# Side-chain swaps in a minibinder for precorrin-2 C(20)-methyltransferase

The target is precorrin-2 C(20)-methyltransferase from Carboxylicivirga, or possibly one domain of it.

Target sequence: MKQTIYGVALGPGDPELITIKALKSLQQADVIYYPETTNEKGMKSSMAMRVLGSLEIDETKFRPVSVAMKYDRSEVNETYSQLAAKCIQHAEAGEMVAVVSEGDIAFYSTFAYLIDDFKKAGVNYEMIPGVPAFILGGSLGLEPICKQTDKVLVVPEVKSEIQLGEYVSANETVVIMKVSKLKDWIAGFLQKHQLDFFYGEYMGTDKQFTTRDVSVLTERRIPYFSIIIIRNEELIKLTNS

Starting minibinder: SLEDFLREYEENDFSDEEFFNWLEEVIDYLYEELGVSEDDLAELLEAYENGADKEDIVDMIRDIADR

Here is the predicted structure of the unmutated complex.
């Protein structure tokens, strides 16, 4: 009898933000696949392992999914196709297999790369949700992300001040997942329009930094792992001047 | 030196392959010559894999070197 394959979310970085269901599933799993980035010199990195390593889980279950750091990313598809095949083999053998992801399993997760293969093979899979980083940002900001009637737009990036103005004019809350590309103008935009915001980088980790002070953004290098939550509750139309 | 690596980047219009090869040499230099921790260097690996562009990676290198 085929077992179910489990996609399991680890939350945003703080191990205490894992769900009880995720933790129990990892403790029951026979095999746990986690993403790991490697380079040609054998250096390894895994944000997922930092969470897994702090949990009460039998470490003999852990299996890295090594994604090599490469200029040509065409091999990423092959890596995930091979992972899907391994997960299917485990399930067909009656083993409970888990594939973990940071944040939430349905929200910008590489688990999405496996789903088509699972469907084609006719295997059952389940997805255990988690806390994405911007939700942690709302809590760290000590203010609501949204109120009852607000629209929330979450975007991976913003290409221009004009585009951001359009987003903020139409949505009470705009969440931007990659702030580093806005570093040259975001502070000026926020200051010019007097917009409330919350900025966070490396949230949930020991490198966490957060601020609501626009002057801090002007002077700070903004890393790749950064998020900003912008509020325009009155939906004031912004002009690009 | 790190300054030589950064100058090389700034004076050239690297292709994706040239940047990757350059980045591997920079990581090796930071680790072996400057003694940068593996944990700090892991940030570069994770950012690169998550799709950070060249400018983001170079900025991170500067930040890591300033630690």
């Amino acid at each position: 009898m085929k077992q179910t394959i489990y996609g399991v979310a680890l939350g945003p970085g703080d191990p205490e933000l894992i769900t009880i269901k995720a933790l129990k599933s990892l403790q029951q799993a026979d095999v746990i696949y986690y993403p790991e980035t490697t380079n040609e010199k054998g250096m390894k990195s895994s944000m997922a392992m930092r969470v897994l390593g702090s949990l009460e889980i039998d470490e003999t279950k852990f299996r890295p999914v090594s994604v090599a750091m490469k200029y040509d990313r065409s091999e990423v598809n092959e890596t995930y196709s091979q992972l899907a095949a391994k997960c299917i083999q485990h399930a067909e053998a009656g083993e409970m297999v888990a594939v973990v992801s940071e944040g939430d399993i349905a929200f910008y997760s590489t688990f999405a790369y496996l789903i088509d293969d699972f469907k084609k093979a006719g295997v059952n899979y389940e997805m255990i949700p988690g806390v994405p980083a911007f939700i942690l940002g709302g809590s760290l900001g000590l203010e609501p992300i949204c109120k009852q009637t607000d629209k929330v737009l979450v975007v991976p990036e913003v290409k221009s001040e004009i585009q951001l103005g359009e987003y903020v004019s139409a949505n009470e809350t705009v969440v931007i997942m990659k702030v580093s590309k806005l570093k040259d103008w975001i502070a000026g935009f926020l200051q010019k329009h007097q917009l409330d915001f919350f900025y966070g980088e490396y949230m949930g980790t020991d490198k966490q930094f957060t601020t609501r002070d626009v002057s801090v953004l002007t002077e700070r290098r903004i890393p790749y792992f950064s998020i900003i939550i912008i509020r325009n509750e009155e939906l004031i139309k912004l002009t690009n001047s | 030196s790190l300054e030589d690596f950064l100058r090389e980047y700034e004076e050239n219009d690297f292709s994706d392959e040239e940047f990757f090869n350059w980045l591997e040499e920079v990581i090796d230099y930071l680790y072996e010559e400057l003694g940068v921790s593996e944990d700090d260097l892991a940030e570069l690996l994770e950012a690169y894999e998550n799709g950070a562009d060249k400018e983001d990676i170079v900025d991170m290198i500067r930040d890591i070197a300033d630690r």

All structures and binding outcomes described here are computed predictions, not measurements.

## Contacts of helix 2, helix 4 and the loop before it

The starting design serves as the template for mutant E24V/D59Y. Binder E24, on helix 2, hydrogen-bonds to target N39 and the backbone of E40, whose charge it shares, and touches M69. Binder D59, on helix 4, forms a salt bridge with target K183. The mutant comes out behind in the prediction and cannot be placed reliably. Lost polar contacts are a plausible cause, but either swap could be responsible.

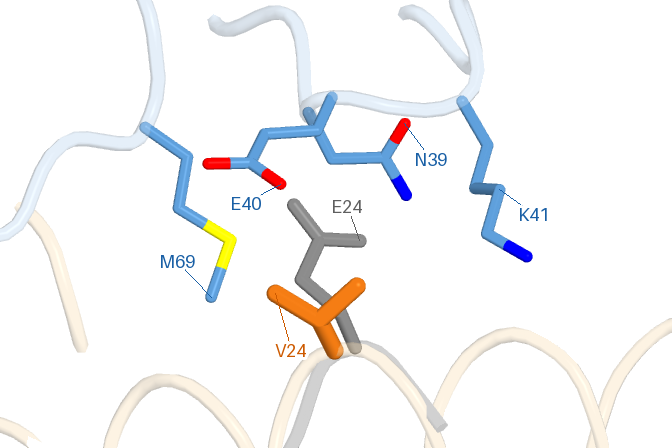
E24V near target N39, E40, K41 and M69, with the old side chain gray, the new one orange and target residues blue. In every panel, a dashed line is a polar contact in that particular model; some don't hold up in repeat predictions, and the text doesn't count them.

Mutant A52L/D53L alters the loop before helix 4, where A52 rests on target Y224 and D53 pairs with target K181. The predicted loss is large, and no dependable binding pose emerges. Leucine may crowd position 52 and cannot make a salt bridge at 53, though the two effects are not separated.

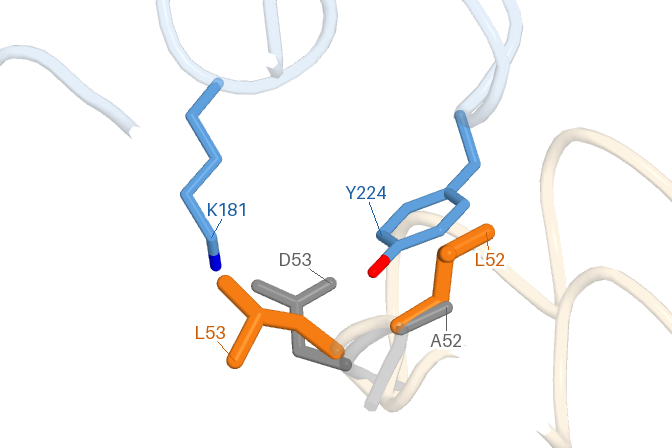
A52L/D53L laid onto the template's pose, beside target K181 and Y224.

## Polar residues of helices 3 and 2

In E43D, the swap shortens a helix 3 glutamate that hydrogen-bonds to target Y202 and forms a salt bridge with K207. This mutant is superior by the score and becomes the template. The aspartate pairs with both target R50 and K207, and binder D39 gains a backbone hydrogen bond with the latter. The shorter acid probably sits better between the two positive groups.

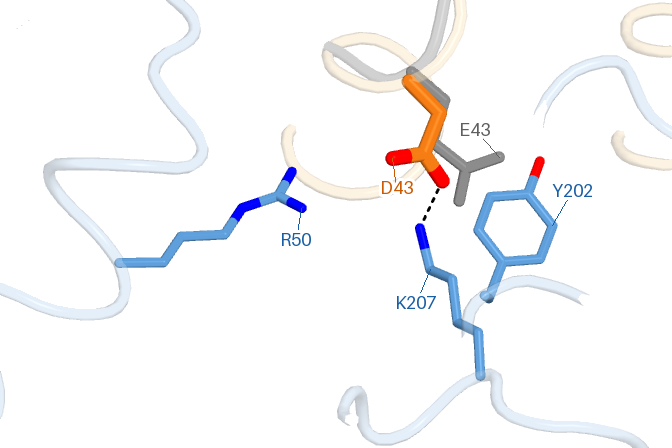
E43D with target R50, Y202 and K207.

D28E lengthens a helix 2 acid that, in the template, pairs with target K41. The prediction is essentially level, so D28 stays. The salt bridge survives while binder D39 loses its backbone hydrogen bond. A flexible lysine can presumably meet either acid.

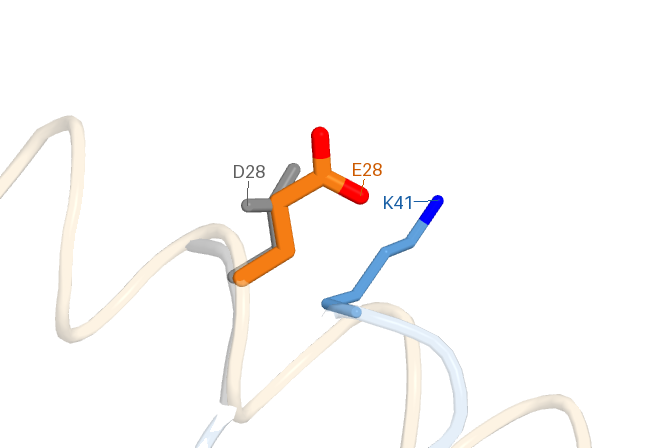
D28E beside target K41.

At the end of helix 3, N50E replaces an asparagine that lies against target Y224 and shares a backbone hydrogen bond with it. A predicted gain follows, and the swap joins the template. E50 still touches the tyrosine and now makes a side-chain hydrogen bond to it, although binder D39 again loses its backbone bond. Glutamate's longer reach may suit this contact.

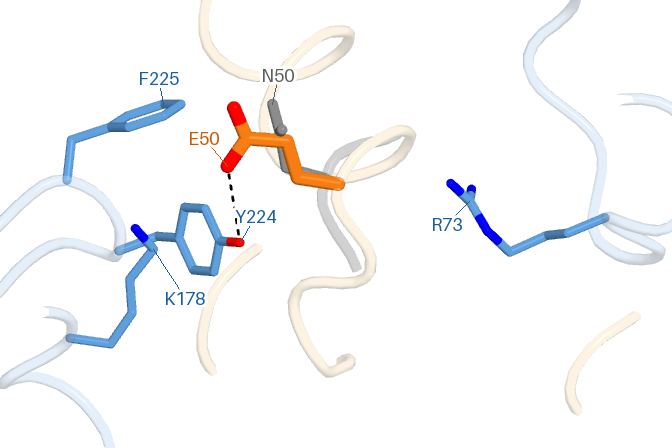
N50E among target R73, K178, Y224 and F225.

## The acidic face of helix 4

Mutant D56E extends a residue that hydrogen-bonds to target S180, pairs with K181 and leans on Y224. It comes out neither ahead nor behind and is not retained. E56 keeps all these partners; binder E55 gains a salt bridge with target K183, while binder D59 stops packing against target R221. The extra length seems to preserve the same chemistry without net benefit.

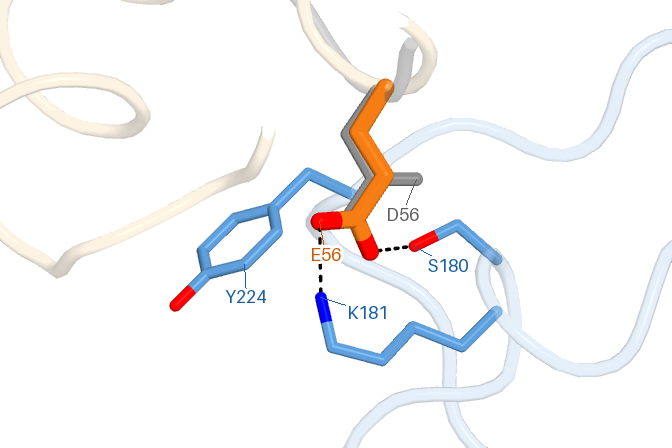
D56E with target S180, K181 and Y224.

Further along the helix, D66E changes a salt-bridge partner of target R221. The score hardly moves, and the template stands. E66 makes the same bridge, suggesting that exact length matters little here.

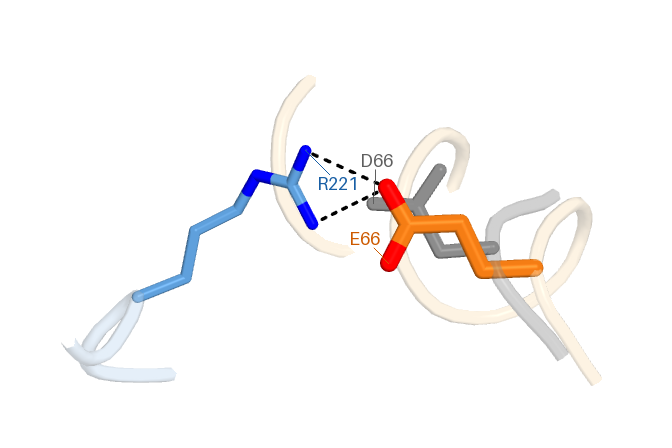
D66E beside target R221.

I27F/D56Y puts rings in place of helix 2's I27, which touches target M43, and D56, the partner of target S180, K181 and Y224. The mutant is far inferior by the score, and its placement is too uncertain to assign contacts. Since glutamate is tolerated at 56, lost charge or ring bulk there may be to blame, but crowding by F27 is also possible.

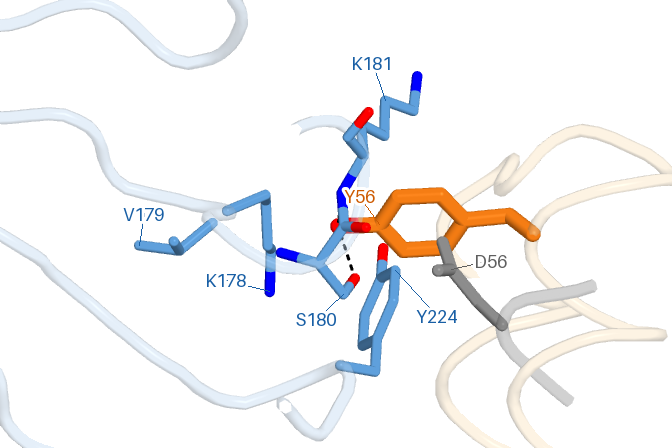
D56Y among target K178, V179, S180, K181 and Y224.

## Around target Y71, F225 and R221

Mutant E17K/Y48F reverses a charge on helix 2 and removes a hydroxyl on helix 3. In the template, E17 touches target Y71, and Y48 lies against target M69 and K70. The pair comes out ahead in the prediction, and both swaps are carried forward. K17 still meets target Y71, while F48 contacts only target M69. Binder D28 takes over from E24 in hydrogen-bonding to target N39, and binder D43 gains contact with target F225, although binder D39 nears the like-charged target D206. A less polar ring may suit the methionine, but neither swap can be credited alone.

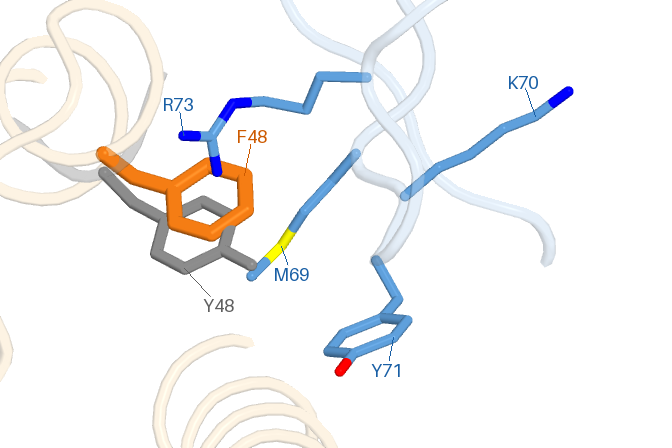
Y48F with target M69, K70, Y71 and R73.

E46D shortens a helix 3 glutamate that lies against target M47 and F225, close to the negative E102. The result is a large predicted loss. D46 hydrogen-bonds to target S45 but leaves both nonpolar partners, and binder D43 also loses target F225. Glutamate's extra methylene apparently supplies packing worth more than the new bond and the relief from a like charge.

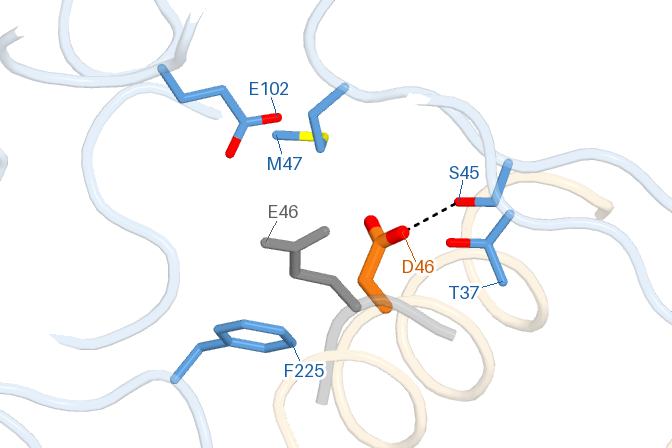
E46D among target T37, S45, M47, E102 and F225.

On helix 4, D63F replaces an aspartate paired with target R221. This mutant falls far behind in the prediction. The ring settles against target Y202, R221 and P223, but the salt bridge is gone, and helix 2 contacts rearrange, with binder Y31 leaving target M43. The added packing probably cannot replace the charge pair.

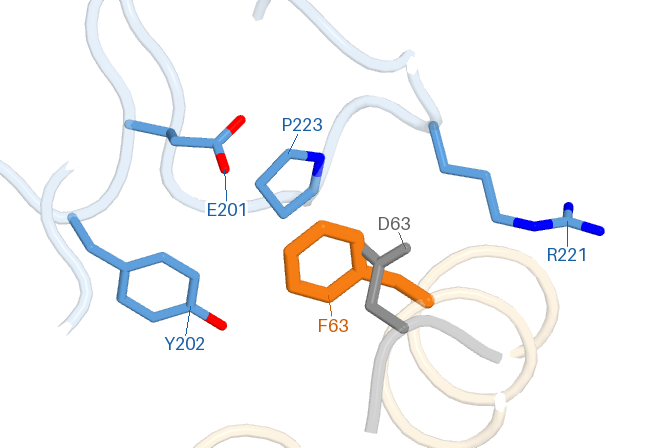
D63F with target E201, Y202, R221 and P223.

## The aromatic residues of helix 2

Y31W enlarges a ring that rests on target M43. There is no clear predicted gain or loss, so Y31 remains. The tryptophan covers target K41 and G42 as well as M43, which suggests that broader contact here adds little.

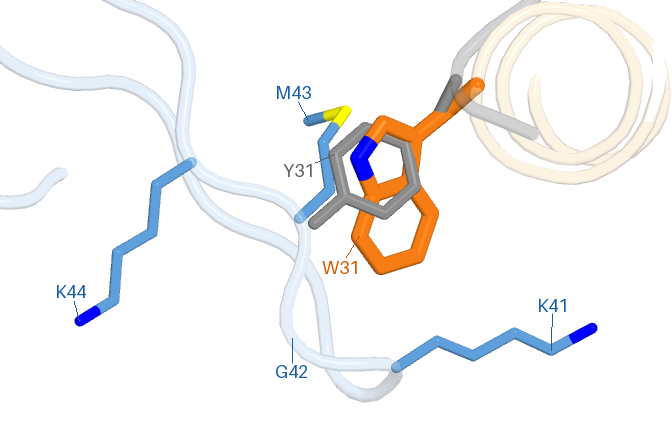
Y31W along target K41, G42, M43 and K44.

Mutant F20Y adds a hydroxyl to the ring lying across target loop residues M69, K70 and Y71. By the score, it is inferior to the template. Y20 keeps that packing and hydrogen-bonds to target E40 and the backbone of M69. Meanwhile, binder E24 replaces D28 at target N39, and binder D16 and D43 lose target Y71 and F225, respectively. Accommodating the hydroxyl may cost more elsewhere than its bonds return.

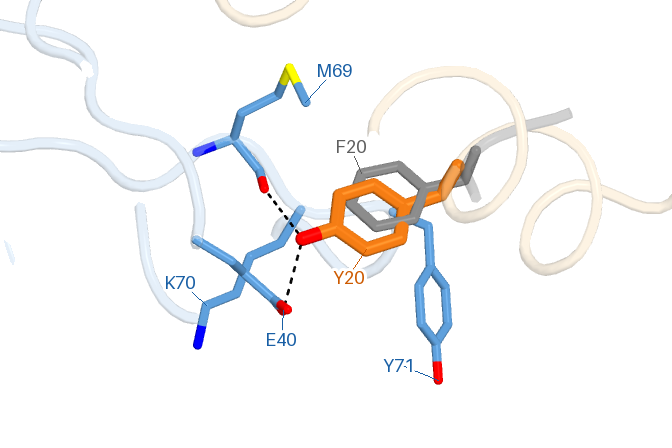
F20Y with target E40, M69, K70 and Y71.

F20Y/D63F changes both the ring on that target loop and the aspartate paired with target R221. The combination gives a predicted loss. Y20 lies on the loop without its added hydrogen bonds, and F63 again meets target Y202, R221 and P223. Binder I27 loses target M69, while binder D28 loses its bond to target N39 and its packing against K41. The missing salt bridge and disturbed helix 2 contacts probably contribute, but the contacts do not explain why the loss is milder than with D63F alone.

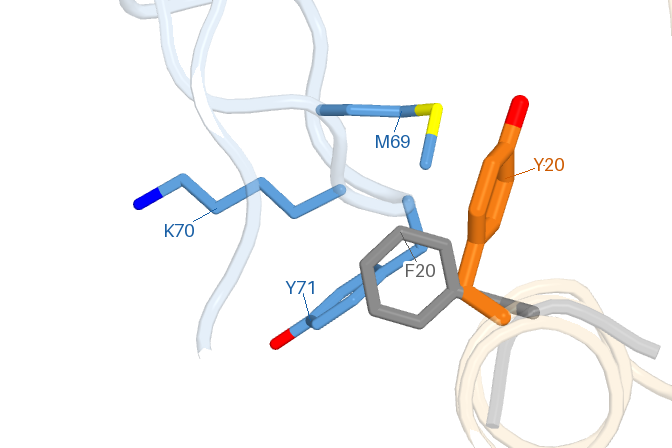
F20Y in the double mutant, beside target M69, K70 and Y71.

F20G removes the side chain that spans target M69, K70 and Y71. The mutant comes out far behind in the prediction. Glycine makes no lasting contact and the binder shifts: its F19 reaches target Y71, K17 leaves that residue, and Y31 loses target M43. The ring likely anchors helix 2, which glycine's flexibility may also destabilize.

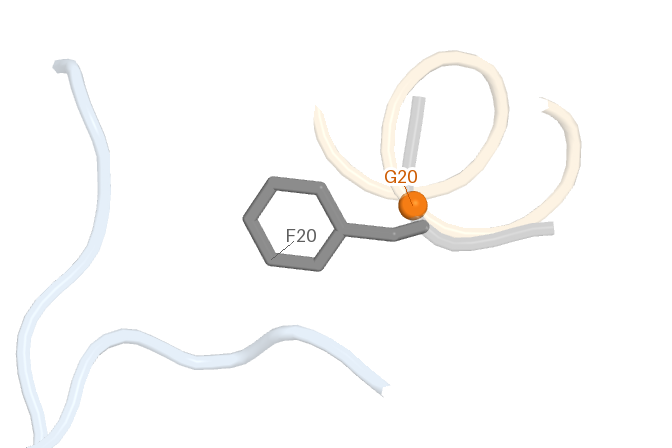
F20G, with the template binder laid onto the mutant's pose.

## The interface as a whole

The best design is E17K/E43D/Y48F/N50E. It is far superior to the start by the score, and its interface is predicted with confidence.

Final sequence: SLEDFLREYEENDFSDKEFFNWLEEVIDYLYEELGVSEDDLADLLEAFEEGADKEDIVDMIRDIADR

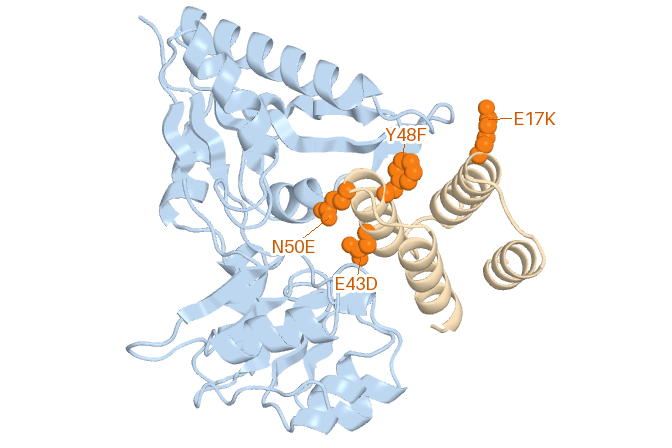
The final complex, with the target pale blue, the binder pale orange and side chains that differ from the start as orange spheres.

The predictions favor a binder that combines nonpolar packing with acids facing the target's basic residues. Binder F20, L23, I27 and F48 cover target M69, with phenylalanine preferred over tyrosine or glycine at 20. F48 and K17 are supported only as a pair. Along helix 3, the favored residues are aspartate at 43 for target R50 and K207, glutamate at 46 to reach target M47 and F225, and glutamate at 50 for target Y224. Binder acids at 53, 56, 59, 63 and 66 face target K181, K183 and R221, with the clearest evidence for keeping the charge at 63.

Either acid serves at binder positions 28, 56 and 66, as does tyrosine or tryptophan at 31. The predictions disfavor removing or hydroxylating the ring at 20 and shortening E46. They also argue against trading interface acids for nonpolar or aromatic residues: every mutant that does so comes out behind, although only D63F tests such a swap alone.